The target was the LuxR-type helix-turn-helix domain of GfsR, a probable transcriptional regulator from Streptomyces halstedii. The site covered parts of several helices and their connecting loops, a surface that mixed exposed leucines with arginines. The binder was an antibody Fv.

Target sequence: DSSPSLALSPQEREIMTRLASGLSVREIAVEMRLAEKTVRNYLSHIYGKLGVRSRSQALLRWLGHP

Starting Fv: VH: QVQLVQSGSELKKPGASVRISCKASGYTFTSYLINWVRQAPGQGLEWMGWIDTGTGKPTYAQAFTGRFVFSLDTSVNTAYLQINSLEAGDTAVYYCARALDSFTLALAYWGQGTLVTVSS VL: QSALTQPPSASGSPGQSVTISCTGTSSDLSGYGDVSWYQQHPGSAPKLIIYENSERPSGVPDRFSGSKSGNTASLTVSGLQAEDEADYYCSSRFTALILVFGGGTKLTVL

Backbone model:
């Protein structure tokens, strides 16, 4: 499936779920037991997969808002 | 340096239309949403919605789903707010705003505001 | 439109600390996203002073601090100065996409 949301790995989907619930990078890092740098790296990869460059655009893609 | 520069104040009669511009500079325009925020005289801030500068698709807060139209001209890095069928209650300062960076949603960059006065 | 409640006013003397609260209108502030705070002087655009509950943008002095606990976010302004007299707004997301502002708090420095 070539849908942007379906191209995400399970870990990337967990990050997006938390981002969509309103957590900051720091809060996501704490909940997932990851470094903040690691979360930012995941987000950068997610943005690439979704064809966007910012959190708000990523959220729009993730939530199905074309 | 990120900058949002808005068009000048407007004096309009009820029933007219107005279009406010918000010209962006210092960043890749299509990478960030442009938010619109209204502030009536002596009142608080009211989020009106945003436009996705990458797709051109607007999202409006419930109260603003009628006479308010967001649009873009990406060739000149400019977002627009048009208000149709102006009413006295539309008198307000209108701001455009952009998120701080690619990891946050907080609105760090604001235009200087455009006062629209609707008076008969 | 506001689901975020702020006191309409607050005051303090120079050098003191003042805390402004921002409370969700339901027990479900956990359904809101990160809280941001904005300072607005008369005639000027709002200025972001706190984001992600407690982070300061570059250039904002560390006497401005923010926190969030349960259903309430707080902005504390320590070492009050005359120029801190302004309106202060909290904001958050009602859902992942909907931005909401509190009603605002007018801070007076005595």
């Amino acid at each position: 499936d070539s849908s942007p949301s379906l191209a995400l790995s399970p870990q990337e989907r967990e990050i997006m779920t938390r981002l969509a619930s309103g957590l900051s990078v720091r809060e996501i890092a704490v909940e997932m037991r990851l470094a903040e740098k690691t979360v930012r790296n995941y987000l950068s990869h997610i943005y690439g997969k979704l064809g966007v460059r910012s959190r708000s655009q990523a959220l729009l893609r993730w939530l199905g808002h074309p | 340096q990120v900058q949002l520069v808005q068009s000048g104040s407007e004096l309009k009669k009820p029933g007219a239309s107005v279009r406010i511009s918000c010209k962006a500079s210092g960043y890749t325009f299509t990478s960030y949403l442009i938010n619109w925020v209204r502030q009536a005289p002596g009142q608080g801030l009211e989020w009106m919605g945003w436009i996705d500068t990458g797709t051109g698709k607007p999202t409006y807060a419930q109260a603003f789903t009628g006479r308010f139209v967001f649009s873009l001209d990406t060739s000149v890095n400019t977002a627009y707010l048009q208000i149709n069928s102006l009413e006295a209650g539309d008198t307000a300062v209108y701001y455009c705003a952009r998120a701080l960076d690619s990891f946050t949603l907080a609105l760090a960059y604001w235009g200087q505001g455009t006062l629209v006065t609707v008076s008969s | 439109q506001s689901a975020l409640t702020q006191p309409p006013s607050a005051s303090g003397s120079p050098g003191q600390s003042v805390t402004i609260s921002c409370t969700g209108t339901s027990s479900d502030l956990s359904g809101y996203g990160d809280v941001s705070w904005y300072q607005q002087h008369p005639g000027s655009a709002p200025k972001l002073i706190i984001y992600e509950n407690s982070e300061r943008p570059s250039g904002v002095p560390d006497r401005f601090s923010g926190s969030k606990s349960g259903n309430t976010a707080s902005l504390t302004v320590s070492g009050l100065q005359a120029e801190d007299e302004a309106d202060y707004y909290c904001s958050s997301r009602f859902t992942a996409l909907i931005l909401v502002f509190g009603g605002g708090t007018k801070l007076t420095v005595l």

Residues are numbered sequentially along each chain, not by an antibody scheme. All structures here were modeled, and every binding outcome is a prediction from those models rather than a measurement.

The first variant, light-chain D34E+A96P, was predicted to bind more tightly than the start. Glu34 kept the hydrogen bond to the target's Ser24 backbone and lost one to Gly22, but no longer sat near the like-charged Glu27. Pro96 added the target's Leu63 to its contact with Ala20. Less repulsion or more nonpolar packing could explain the gain, and both substitutions were kept.

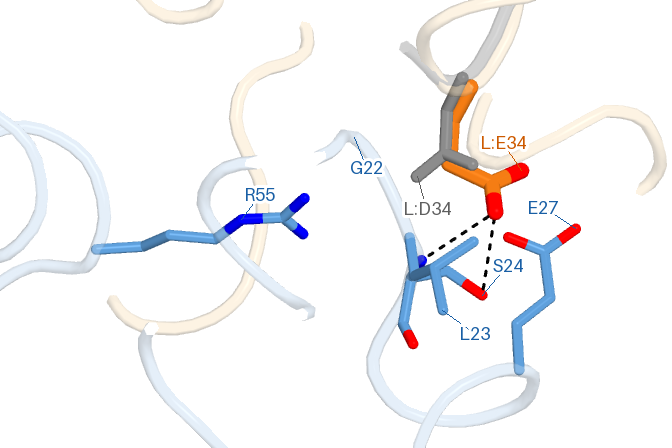
Light-chain D34E near target Gly22, Ser24, Glu27 and Arg55, with the old side chain gray, the new one orange and target residues blue. These views use one predicted model apiece and draw its polar contacts as dashes; only those that persist from model to model count as bonds in the text.

Heavy-chain T30Q + light-chain S54W was expected to be a weaker binder than the best design so far. Gln30 preserved the backbone hydrogen bond with the target's Gln57, and Trp54 lay against Arg26. However, heavy-chain Trp50 came off the target's Leu60, a hydrophobic contact that may have been worth more.

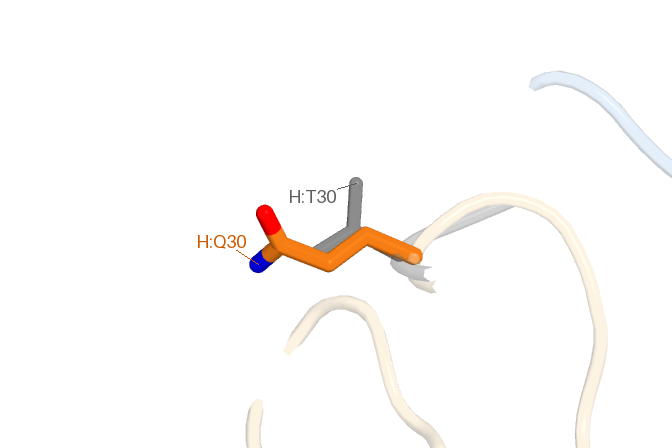
Heavy-chain T30Q, with no target residue near enough to draw.

Heavy-chain K57V + light-chain R93G was also a poorer predicted binder. Val57 gave up the lysine's contact with the target's Pro66. Gly93 removed a positive charge near the target's Arg55, seemingly helpful, but packing against Ala20, Ser54 and Leu59 disappeared too. Perhaps the flexible glycine loosened its loop.

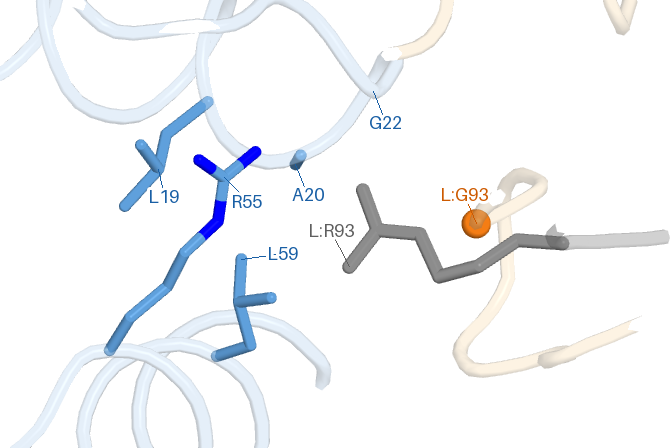
Light-chain R93G with target Leu19, Ala20, Gly22, Arg55 and Leu59.

Heavy-chain G54R+K57F + light-chain E34Y left predicted binding about the same and was not kept. Arg54 reached the target's Val52, Arg61 and Pro66, and Phe57 rested on His65. Tyr34, though, lost the glutamate's hydrogen bond and packing at the target's Ser24, so gains and losses may have canceled.

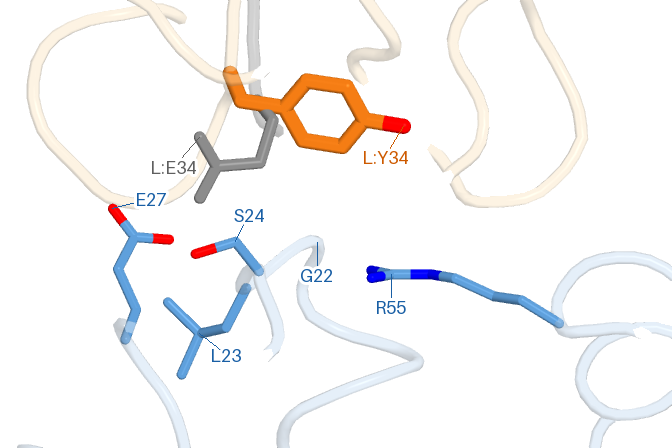
Light-chain E34Y beside target Gly22, Ser24, Glu27 and Arg55.

With heavy-chain Y32F+T59Q, the Fv was expected to be a stronger binder, and this became the best design so far. Phe32 sat on the target's Ser54 as the tyrosine had, so the hydroxyl looked dispensable. Gln59 lost the threonine's hydrogen bond to the target's His65, while light-chain Leu97 gained contact there. These small shifts did not clearly explain the improvement.

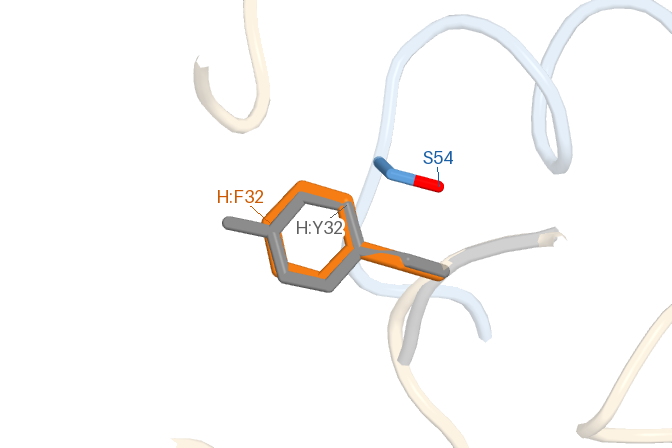
Heavy-chain Y32F next to target Ser54.

Heavy-chain F103N + light-chain E34D was predicted to bind far more weakly. The complex could not be modeled with confidence, so its new contacts were unknown. Phe103, in CDR-H3, had lain against the target's Arg40 and Leu43, and Glu34 had by then formed a salt bridge with Arg55. Since the starting design had accommodated Asp34, losing the aromatic ring was the likelier cause.

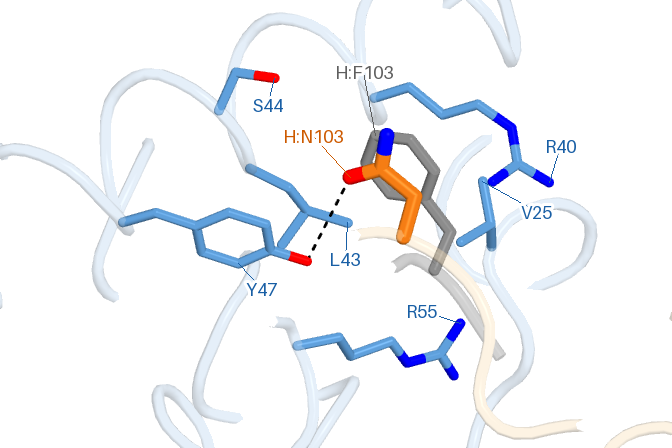
Heavy-chain F103N among target Val25, Arg40, Leu43, Tyr47 and Arg55.

A much poorer predicted binder came from heavy-chain D52P+T53N. Pro52 still touched the target's Leu60 but could not make the aspartate's hydrogen bond to Gln57, which Asn53 only grazed. Proline may also have distorted CDR-H2. Farther away, light-chain Glu52 lost its salt bridge with the target's Arg55.

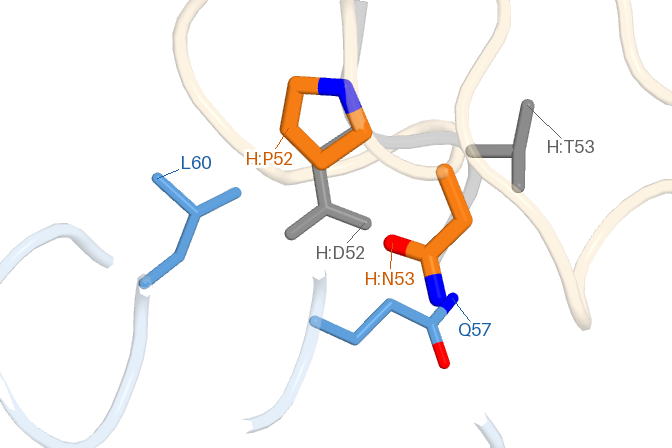
Heavy-chain D52P+T53N with target Gln57 and Leu60.

Heavy-chain S102A+L105Y was expected to be a weaker binder. Ala102 retained the hydrogen bonds to the target's Tyr47 and Arg55, since these used the binder's backbone. Tyr105 hardly reached the target's Arg55 and Ser56, where leucine had fitted closely, suggesting that the larger ring suited this spot poorly.

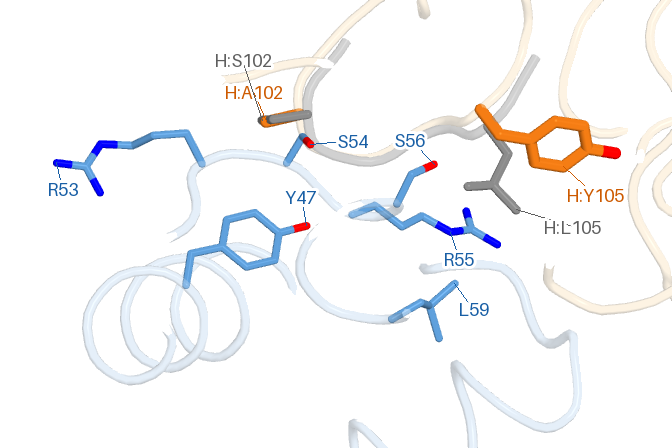
Heavy-chain S102A+L105Y with target Tyr47, Arg55, Ser56 and Leu59.

Heavy-chain L33M + light-chain Y32F was predicted to bind much more weakly. Met33 added the target's Gln57 to its contacts with Ser56 and Leu60, but heavy-chain Trp50 shifted from Leu60 to Ser56. Light-chain Phe32 largely withdrew from the target's Ser21 and Gly22. The longer methionine might have displaced the tryptophan, although neither substitution was tested alone.

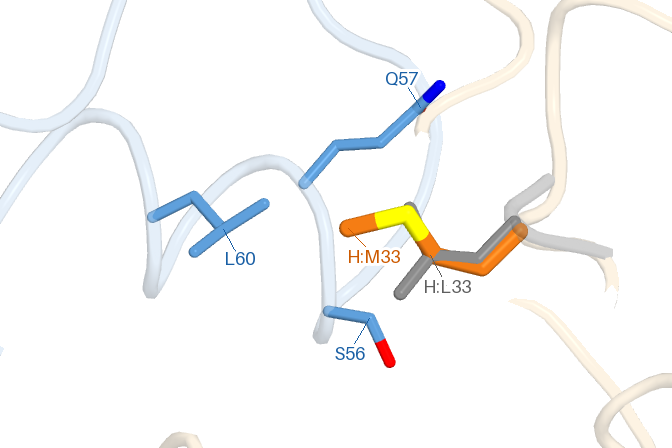
Heavy-chain L33M beside target Ser56, Gln57 and Leu60.

Heavy-chain F32L+T104G + light-chain Y32D was a far poorer predicted binder. No reliable pose emerged to explain why. The substitutions removed aromatic rings from the target's Ser54 and from Ser21 and Gly22, and put a glycine next to heavy-chain Phe103, where extra flexibility could have been costly.

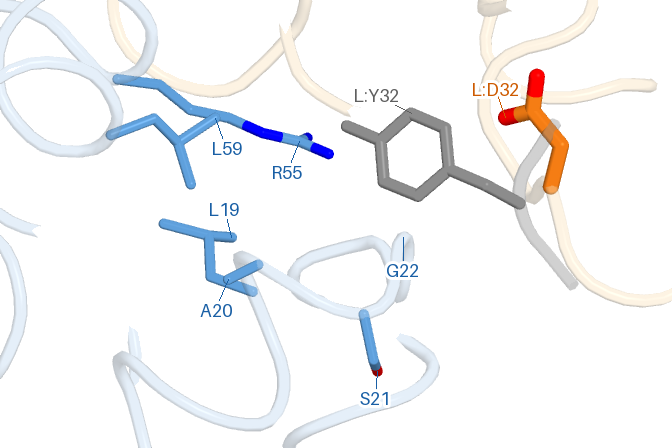
Light-chain Y32D, superimposed on the earlier design's pose, near target Ala20, Ser21, Gly22 and Arg55.

Predicted binding was essentially unchanged by heavy-chain T53S + light-chain S54T, so neither was adopted. The original residues only brushed the target's Gln57 and Arg26, respectively, and their replacements made no lasting contact. Conservative changes at the rim apparently mattered little.

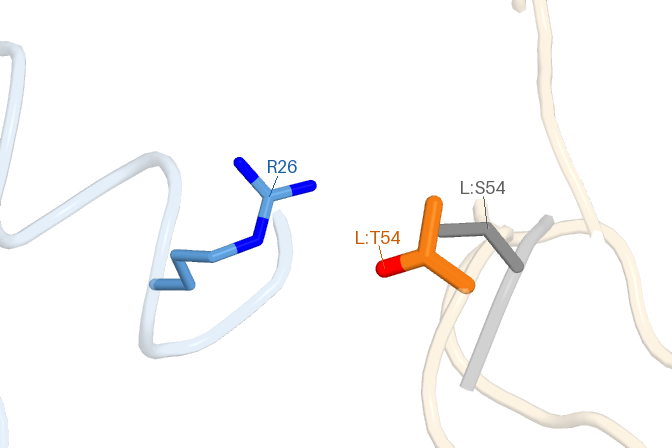
Light-chain S54T near target Arg26.

Heavy-chain G54R+K57F, this time with light-chain Glu34 intact, was predicted to bind more tightly and was carried forward. Where glycine had offered almost nothing, Arg54 lay along the target's Val52 and hydrogen-bonded to the Pro66 backbone, despite the like-charged Arg61 nearby. Phe57 traded contact with Pro66 for His65. This suggested that light-chain E34Y had masked the benefit earlier, though the background now also included heavy-chain Y32F+T59Q.

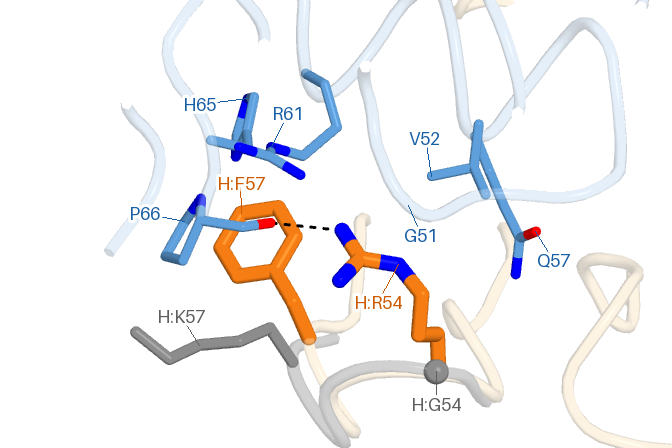
Heavy-chain G54R+K57F with target Val52, Arg61, His65 and Pro66.

Heavy-chain F103Q + light-chain L97V was expected to be a much weaker binder. Gln103 made hydrogen bonds with the target's Arg40, Ser44 and Arg55 but abandoned the ring's packing on Leu43 and Tyr47. The shorter Val97 held the target's Leu60 and lost Leu63. New polar contacts apparently could not replace the hydrophobic ones.

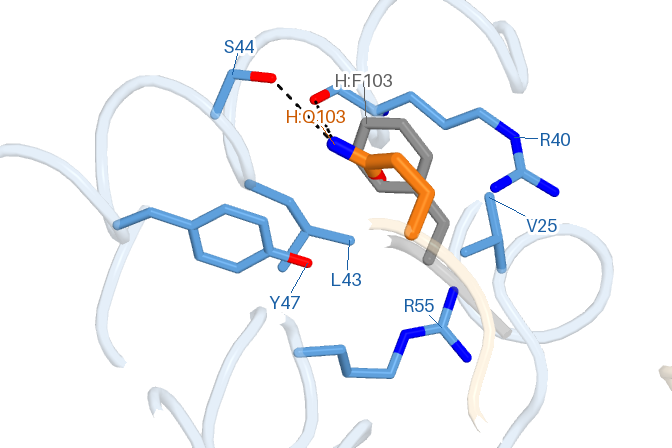
Heavy-chain F103Q among target Arg40, Leu43, Ser44, Tyr47 and Arg55.

Heavy-chain F57D + light-chain E34Q was neither a better nor a poorer predicted binder, and was set aside. Asp57 left the target's His65, while Gln34 hydrogen-bonded to the Gly22 backbone and packed on Ser24, residues the glutamate now only skimmed. Either the effects balanced, or neither the ring nor the charge was essential.

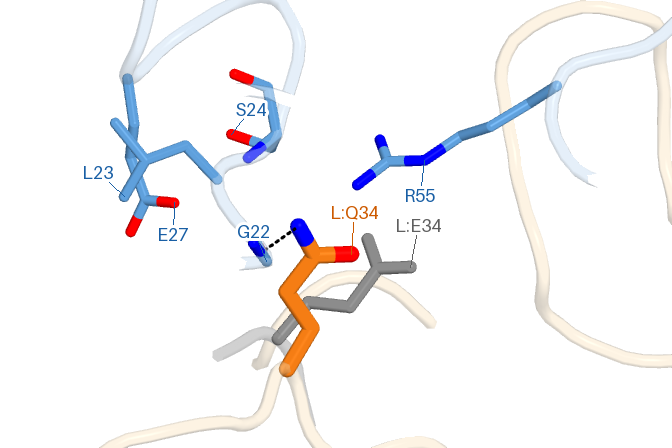
Light-chain E34Q beside target Gly22, Ser24, Glu27 and Arg55.

Light-chain G31L+Y32K+S54E was a better predicted binder and became the best design so far. Neither Leu31 nor Lys32 made sustained contact with the target, and the outgoing tyrosine had already drifted to the margin. Glu54 formed a salt bridge with the target's Arg26, which serine had scarcely reached. That charge pairing was the most plausible source of the gain, though it was not isolated.

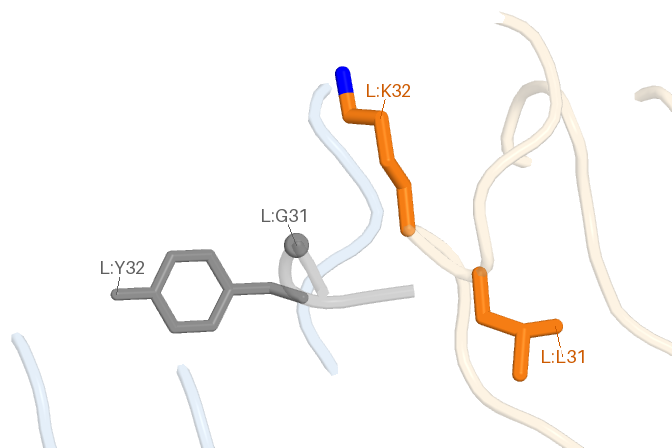
Light-chain G31L+Y32K, with the old binder superimposed on the new pose and no target residue near enough to draw.

Heavy-chain S31A+F103N+L105H was predicted to bind far more weakly. Ala31 kept the serine's contacts with the target's Arg53 and Ser54, and His105 added hydrogen bonds to Arg55 and Ser56. Asn103 hydrogen-bonded to the target's Tyr47 but no longer packed against it, Val25 or Leu43. Uncovering that nonpolar patch probably outweighed the extra bonds.

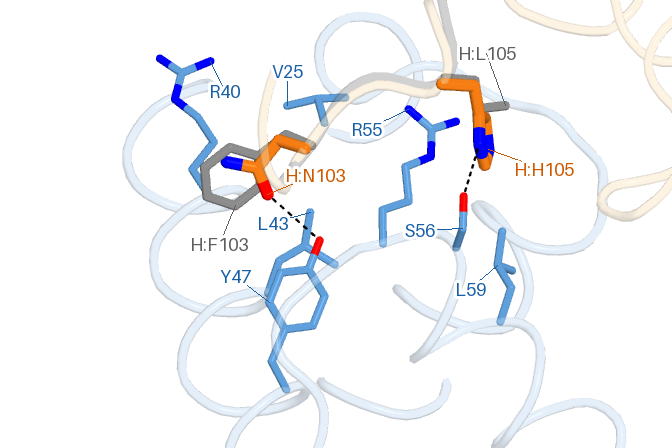
Heavy-chain F103N+L105H with target Val25, Leu43, Tyr47, Arg55 and Ser56.

Heavy-chain F103D + light-chain E52W was likewise expected to be a much weaker binder. Asp103 formed salt bridges with the target's Arg40 and Arg55, and Trp52 extended the glutamate's Ser24 contact to Leu23 and Arg55. Yet all of the phenylalanine's packing vanished, along with heavy-chain Ser102's hydrogen bonds to the target's Tyr47 and Arg53. Even complementary charge seemed a poor substitute for the ring.

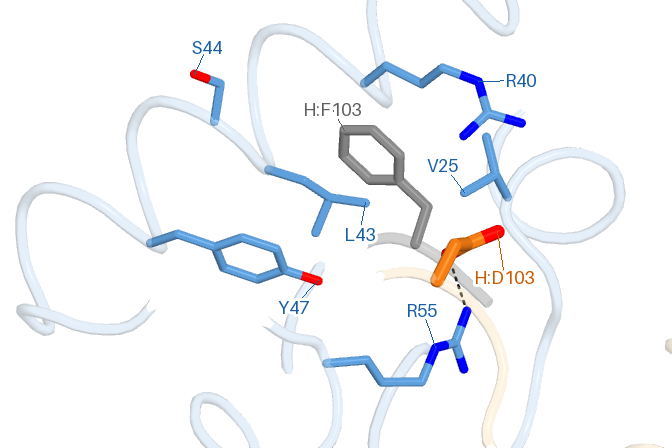
Heavy-chain F103D among target Val25, Arg40, Leu43, Tyr47 and Arg55.

The best design overall carried heavy-chain Y32F+G54R+K57F+T59Q and light-chain G31L+Y32K+D34E+S54E+A96P. It was predicted to bind far more tightly than the start, with a confidently modeled interface.

Final Fv: VH: QVQLVQSGSELKKPGASVRISCKASGYTFTSFLINWVRQAPGQGLEWMGWIDTRTGFPQYAQAFTGRFVFSLDTSVNTAYLQINSLEAGDTAVYYCARALDSFTLALAYWGQGTLVTVSS VL: QSALTQPPSASGSPGQSVTISCTGTSSDLSLKGEVSWYQQHPGSAPKLIIYENEERPSGVPDRFSGSKSGNTASLTVSGLQAEDEADYYCSSRFTPLILVFGGGTKLTVL

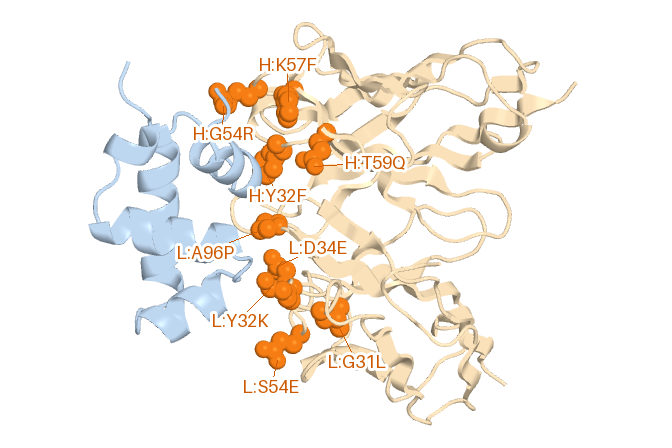
The final complex, with the target pale blue, the binder pale orange and side chains that differ from the start as orange spheres.

Above all, the predictions favored phenylalanine at heavy-chain 103, against the target's Val25, Arg40, Leu43 and Tyr47. Every variant with a polar or acidic residue there fared far worse, although each also carried other substitutions. Nearby, they favored heavy-chain Ser102 hydrogen-bonding to the target's Tyr47, Arg53 and Arg55, with a leucine at 105. The target's Ser56 and Leu60 suited the hydrophobic heavy-chain Leu33 and Trp50 and light-chain Leu97, while heavy-chain Asp52 supplied a hydrogen bond to Gln57.

Around that core, the models favored an aromatic at heavy-chain 32, a long arginine at heavy-chain 54 reaching the target's C-terminal end, proline at light-chain 96, glutamate or possibly glutamine at light-chain 34, and glutamates at light-chain 54 and 55 facing the target's Arg26. They argued against proline at heavy-chain 52, against changes that pulled heavy-chain Trp50 off the target's Leu60, and against trading central hydrophobic packing for hydrogen bonds or salt bridges.